Scientist: The target is the phosphatase-like domain-containing beta-lactamase hydrolase-like protein from Rhizobiaceae: MSIRSIDPSFHVTGQIKPQELQAIAELGFKAVVCMRPDKEGFFQPAFDEIANSAREVGLDAHYLPVVPGSISFDQARELKAIISRQSGPILAYCASGQRCAAAYDLAKRVP

The starting antibody Fv, numbered sequentially along each chain, is: VH: QVQLVQSGAEVKKPGASVKVSCKAFGYTLVRYNIHWVRQAPGQGLEWVGWIRPRDGETNYAQKFQGRVTMTRDTSISTAYMELSRLRSDDTAVYYCARLDENDTSLDIWGQGTMVTVSS VL: DIQMTQSPSSVSASVGDRVTIACRASESVVHALNWYQQRPGKAPQLLIYAADDLQSGVPSRFSGSGSGTDFTLTINSLQPEDFATYYCQQDLYHPYTFGGGTKLEIK

Structure prediction before any mutation:
């Protein structure tokens, strides 16, 4: 997996696999945020599979799906709330990380 | 070789409907969304909408809502766009294009289908 | 709808020149900005996605930059095959919208 750092608190990547959650925890992330709706990609792991693997390694997992081409202030506000509750860096993912980066930029503008 | 091959040019009268086909070669149709984009003569590009071939879910630009229907037949790897109640300003080349594996951009385009609407 | 404004609408340049094309969004589209090349009589082809990521198979003389509302496509060392129209496109909001295009003519 290829991780892009947006800032120290927020990082993005493309689709992750359940077996990658151990390495994600070892990199120091405190939570993963799935911003990809279930069943969007043909071979996409279900969020529940990711969440189960995250639980096994002590990571929080959040489901905040964003349909491609549609990002709302409500979704950005929820992302801001998730970030504010964490004591360390978050790894958000979608298919490529682009929605995650866009959502974060919008979240920085929400009061 | 990955490609999208579209049906041939159409000439229609106002009020008619047109159905354009888009056949996928070299990849599995159900893995990628298909977008439709049109281009009036001498003009820029205009997004019409998309279909997800796996389950047939669609999203249309509001200006086409109620006139456009996107469908697919996965057994022959083909997506379709039908536009009804045609008027002269629907004259355009209609392209199908594949949304890439990252769901961000249109990486493979069909050759285009000219639809001419004339009275 | 997000308005995408390209400038210039056309440009003439010589082989070997550096050309820049600007694209401005009416509201921030963050990094959700793609660039397409359309040669006469052909379908568009993807050049740049996510503002600055080069599509596989695209020559390295093409590059993109910018974020938010202001974006640039740069072609270094212009080649004869670069004669085309270039479109920017945002994919953050529906409907997806394209710029009006920039026609590049080679002298």

Colleague: All the structures and binding effects here are computed predictions rather than bench measurements.

Scientist: The first variant has N to D at VH position 102 and Y to F at VL position 93. VH N102 grazes target A95, and VL Y93 grazes target G69 and I71. Tell me whether it gains or loses affinity.

Colleague: It loses predicted affinity, and no reliable pose emerges. Either the added charge or the missing hydroxyl could be responsible.

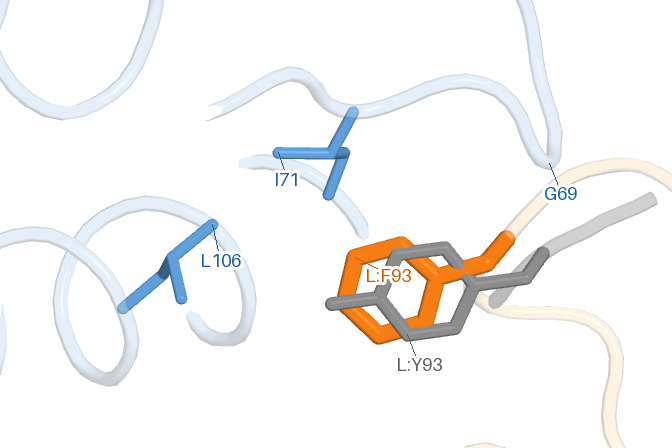
Y to F at VL position 93, with the old side chain gray, the new one orange, and target G69, I71 and L106 blue. Dashes in these pictures mark polar contacts in a single prediction; the text goes by what most predictions agree on, which may be fewer bonds.

Scientist: VL D91, in CDR-L3, has no consistent target contact. Does D to Y at position 91 make the association less stable?

Colleague: Yes, the modelled association is less stable, and its geometry is uncertain. A large ring may not fit this part of the loop.

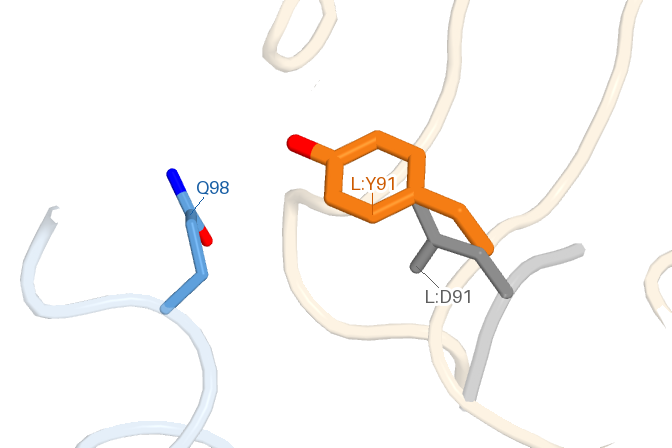
D to Y at VL position 91, with target Q98.

Scientist: VH R31 rests against target F42 and F43, and VH R54 hydrogen-bonds to the backbone of target K39. Is R to N at position 31 with R to E at position 54 an upgrade?

Colleague: No, a large predicted downgrade, without a dependable pose. Asparagine may cover the rings poorly, and target E40 may repel glutamate, but this variant cannot separate those effects.

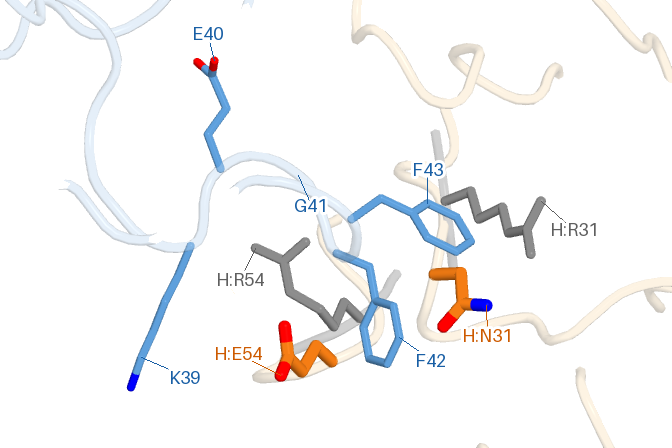
R to N at VH position 31 and R to E at VH position 54, with target K39 through F43.

Scientist: VL S28 brushes target D105, and VL L92 sits against target A102. Rate S to T at position 28 with L to F at position 92: helps, hurts, or neutral?

Colleague: The pair hurts predicted binding badly and leaves the pose unresolved. Phenylalanine may crowd the target helix, though threonine could contribute too.

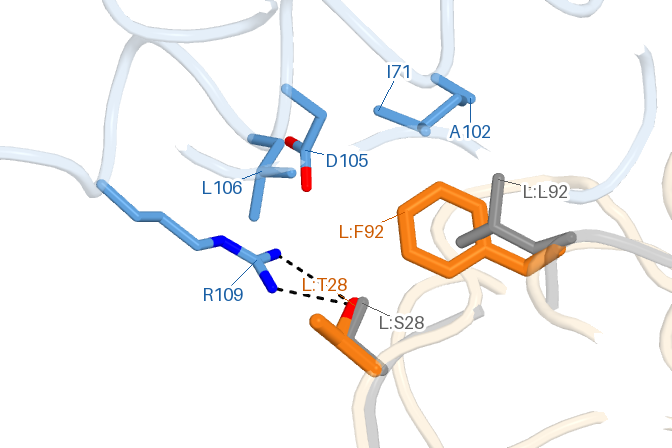
L to F at VL position 92 and S to T at VL position 28, with target I71, A102 and D105.

Scientist: VH D103 forms a salt bridge with target R36 but lies near the like-charged E40. Does D to S at position 103, with Y to W at the lightly contacting VL position 93, gain or lose affinity?

Colleague: It loses a great deal of predicted affinity, with no trustworthy pose. Serine gives up the charge pairing and tryptophan adds bulk; either might matter.

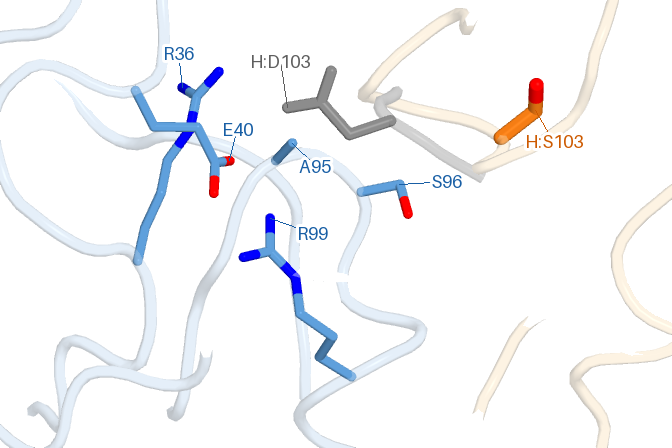
D to S at VH position 103, overlaid on the baseline pose, with target R36, E40 and R99.

Scientist: Back to VL L92, against target A102. Does L to Y at position 92 alone destabilize the association?

Colleague: Yes, the computed association is much less stable, and the new contacts are uncertain. Both aromatic replacements fare poorly, suggesting that the space beside this helix suits a branched aliphatic side chain better than a rigid ring.

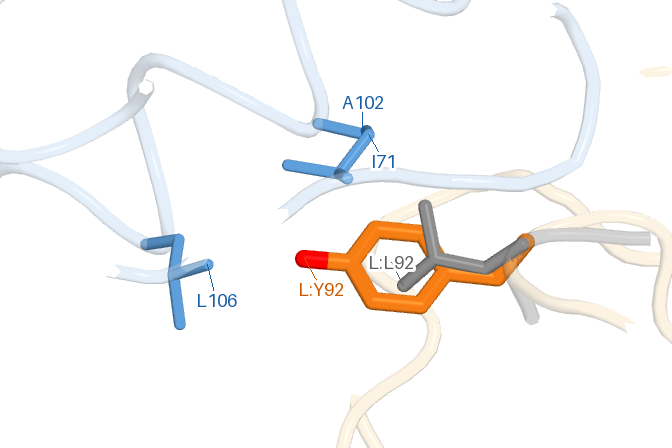
L to Y at VL position 92, overlaid on the baseline pose, with target I71, A102 and L106.

Scientist: Is D to N at VL position 91, where aspartate has no steady target partner, an upgrade?

Colleague: Yes, a predicted upgrade, and it becomes the baseline. VL N91 just reaches target Q98, while VH D103 switches its salt bridge from target R36 to R99. Asparagine removes a charge without tyrosine's bulk, which may make this spot easier to bury.

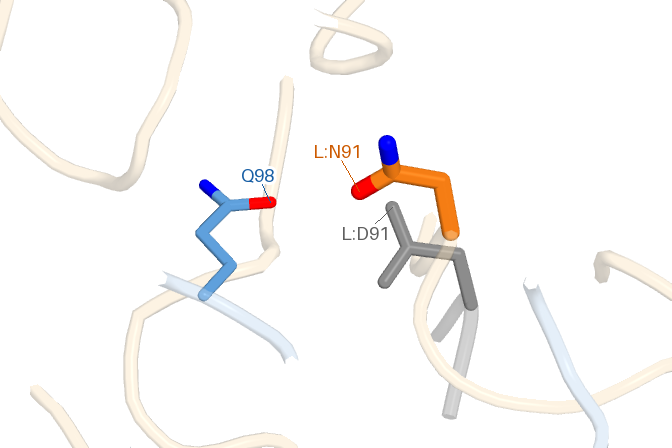
D to N at VL position 91, with target Q98.

Scientist: VH T104, in CDR-H3, lightly touches target S96 and Q98. Does T to P at position 104 help, hurt, or do neither?

Colleague: It hurts predicted binding severely, and no clear pose remains. Proline restricts the backbone and removes both an amide hydrogen and the hydroxyl, so it may distort the loop.

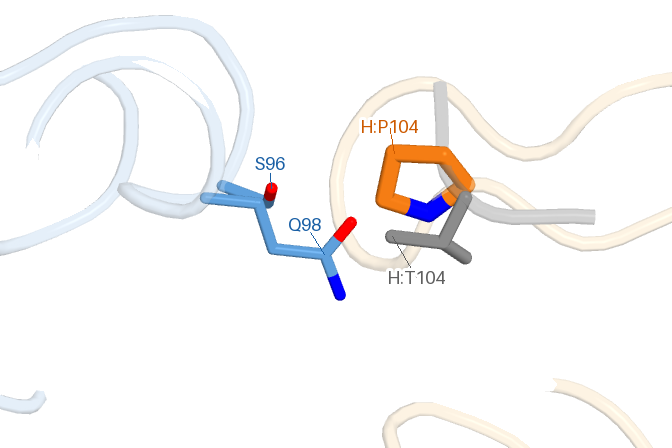
T to P at VH position 104, with target S96 and Q98.

Scientist: VH V30 lies against target F42. VH D103 now pairs with target R99 and contacts A95, still near E40. Tell me how affinity responds to V to S at position 30 plus D to M at position 103.

Colleague: Predicted affinity rises, so both join the baseline. VH S30 only skims target F42, while VH M103 lies against target E40 and A95. Relieving repulsion and adding nonpolar contact may outweigh the lost salt bridge, although neither mutation is tested alone.

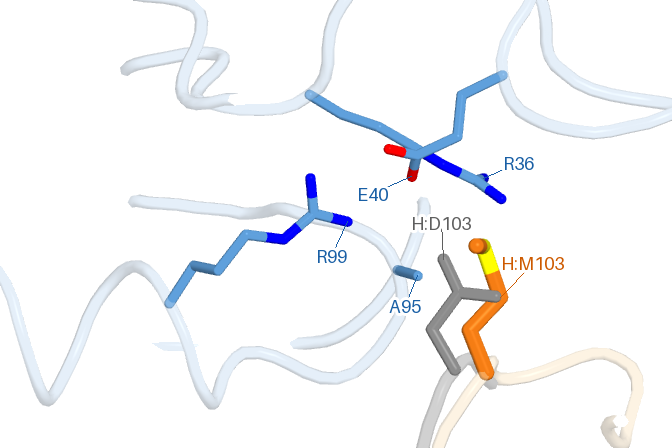
D to M at VH position 103, with target R36, E40, A95 and R99.

Scientist: VL V30 nestles against target A101 and A102. Does V to Q at position 30 make the association less stable?

Colleague: Yes, far less stable in the prediction. VL Q30 keeps only target A101, although VL L92 picks up target Q98. Two alanines offer a small nonpolar patch that probably suits compact valine better than a long polar amide.

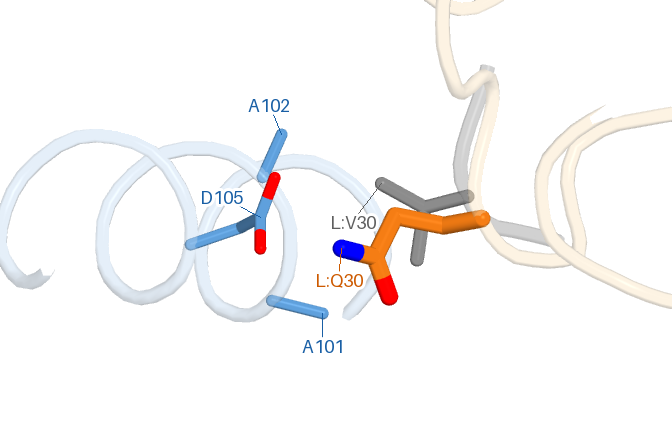
V to Q at VL position 30, with target A101, A102 and D105.

Scientist: VH R52, in CDR-H2, makes only glancing contact with target K39 and E40. Is R to Y at position 52 an upgrade?

Colleague: No, a steep predicted downgrade, with no settled pose. Such faint contacts don't explain it, though a positive charge near target E40 may be useful.

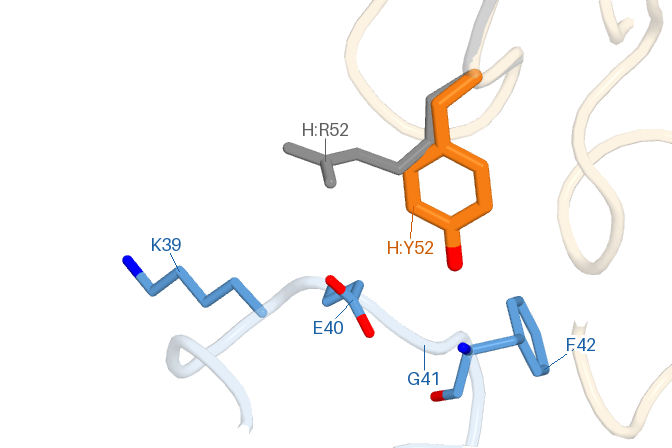
R to Y at VH position 52, overlaid on the baseline pose, with target K39 through F42.

Scientist: VH M103 rests on target E40 and A95. Rate M to R at position 103: helps, hurts, or neutral?

Colleague: It hurts computed binding greatly, and the variant cannot be placed reliably. Target E40 looks like a partner for arginine, but target R36 and R99 are also nearby and may repel it. This mixed-charge patch seems to prefer an uncharged side chain long enough to pack.

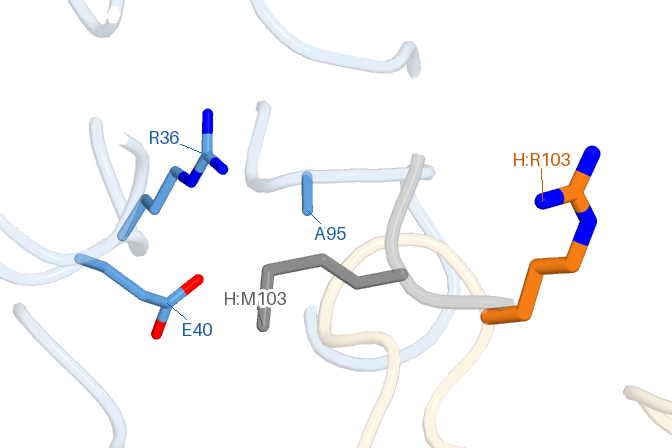
M to R at VH position 103, with target R36, E40 and A95.

Scientist: VL Y93 now grazes target G69, I71 and A102. Tell me whether Y to N at position 93 gains or loses affinity.

Colleague: It loses predicted affinity heavily, even though VL N93 contacts target G69 and hydrogen-bonds to the backbone of S70 and I71. Those bonds may merely replace bonds to water, leaving the loss of the ring uncompensated.

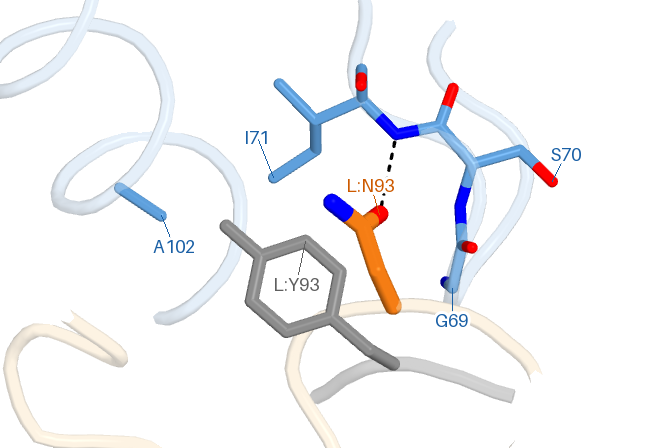
Y to N at VL position 93, with target G69, S70, I71 and A102.

Scientist: VL H31, in CDR-L1, just reaches target R4 and Q98. Does H to Y at position 31 destabilize the association?

Colleague: No, the modelled association becomes much more stable, and this is the new baseline. VL Y31 presses against target R4, Q98 and A101. The longer aromatic side chain probably spans the space between the target's strand and helix, turning marginal contacts into firm packing.

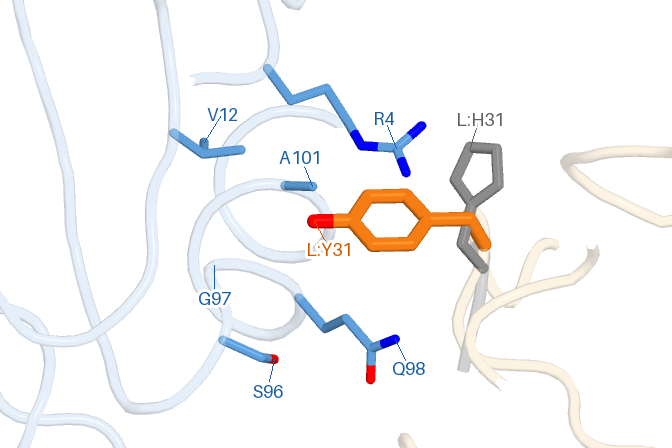
H to Y at VL position 31, with target R4, V12, Q98 and A101.

Scientist: VL A50, in CDR-L2, brushes target Q98. Is A to E at position 50 an upgrade?

Colleague: No, more of a predicted sidegrade, so alanine stays. VL E50 hydrogen-bonds to and lies against target Q98, which VL L92 also contacts, but VL V30 loses target A102. That loss and the cost of dehydrating glutamate may cancel the gains.

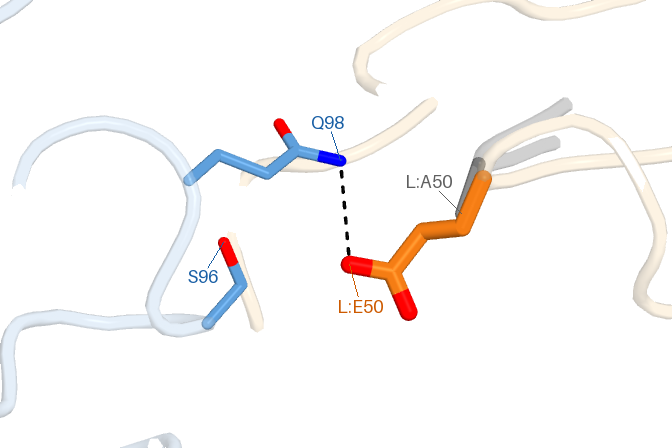
A to E at VL position 50, with target S96 and Q98.

Scientist: VH N102 lightly touches target A95 and S96. How do you rate N to I at position 102?

Colleague: It hurts predicted binding sharply. Isoleucine keeps those faint contacts, but its neighbors change. VH E101 gains a salt bridge with target R36 while approaching the like-charged E40, and VH T104 hydrogen-bonds to target S96. Meanwhile, VH M103 loses its packing against target E40, P68 and A95. Asparagine may support the loop shape that seats methionine.

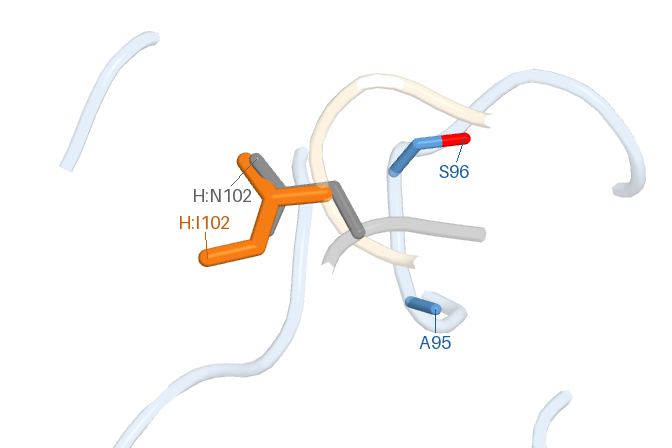
N to I at VH position 102, with target A95 and S96.

Scientist: In this baseline, VL Y93 leans on target I71. Does Y to A at position 93 gain or lose affinity?

Colleague: Predicted affinity falls a long way. VL A93 only skims target G69, VL V30 loses target D105, and VL L92 loses target I71. Tyrosine seems both to cover a hydrophobic residue and to brace its neighbors.

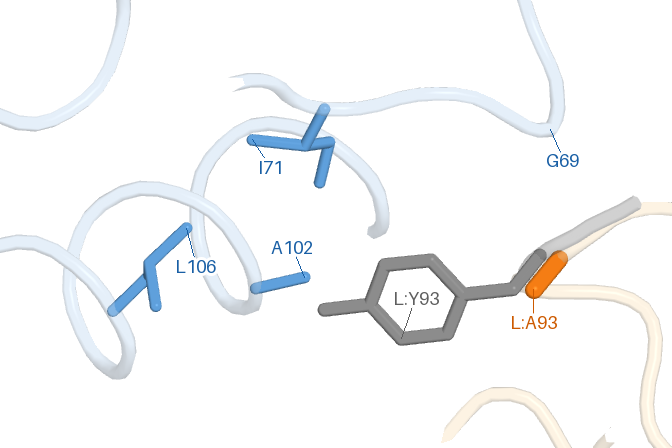
Y to A at VL position 93, with target G69, I71, A102 and L106.

Scientist: VH R54 now hydrogen-bonds to the backbone of target K39 and E40 and rests on F42. Does R to Q at position 54 make the association less stable?

Colleague: No, computed stability is about the same, and the baseline keeps arginine. VH Q54 loses those hydrogen bonds but retains target F42, which VH S30 now also lies against. Covering that ring may be enough. The earlier loss involving this position could therefore reflect glutamate's charge or the accompanying mutation at VH position 31.

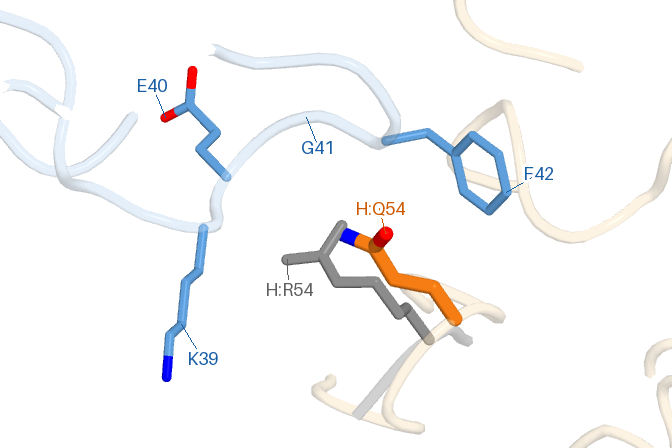
R to Q at VH position 54, with target K39 through F42.

Scientist: Which design comes out best overall?

Colleague: The one combining D to N at VL position 91, V to S at VH position 30, D to M at VH position 103 and H to Y at VL position 31. It is predicted to bind far better than the start, with a confidently modelled interface: VH: QVQLVQSGAEVKKPGASVKVSCKAFGYTLSRYNIHWVRQAPGQGLEWVGWIRPRDGETNYAQKFQGRVTMTRDTSISTAYMELSRLRSDDTAVYYCARLDENMTSLDIWGQGTMVTVSS VL: DIQMTQSPSSVSASVGDRVTIACRASESVVYALNWYQQRPGKAPQLLIYAADDLQSGVPSRFSGSGSGTDFTLTINSLQPEDFATYYCQQNLYHPYTFGGGTKLEIK

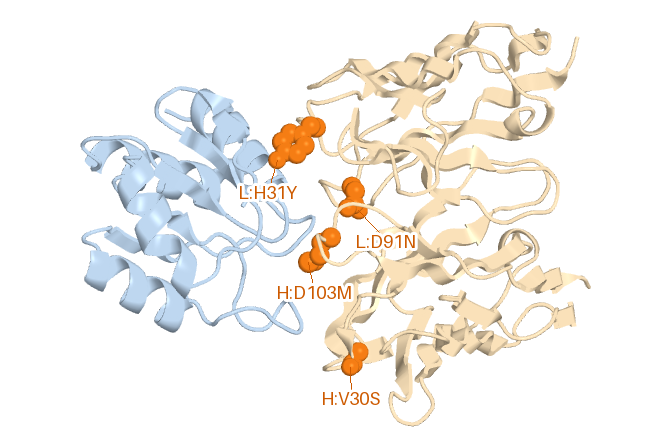
The whole final complex, with the target pale blue, the binder pale orange, and side chains that differ from the start as orange spheres.

Scientist: So what does this target want from a binder?

Colleague: The predictions favor closely fitted packing along the target helix from Q98 to D105. That means compact nonpolar VL V30, A32 and L92, with aromatic VL Y31 reaching across to target R4 and a small neutral amide at VL position 91. On the target's adjoining loop, VL Y93 covers I71 and VL H94 makes a backbone hydrogen bond with G69.

In VH, they favor flexible, uncharged M103 against target E40, P68 and A95, flanked by small polar VH N102 and T104. VH R31 covers target F42 and F43, VH R52 is worth keeping, and VH position 54 accepts arginine or glutamine.

They disfavor rings at VL positions 91 and 92, a long polar residue at VL position 30, and small replacements for VL Y93. In VH, they argue against isoleucine at 102, positive charge at 103 and proline at 104. Extra hydrogen bonds bring no predicted gain here when they come at the expense of existing packing.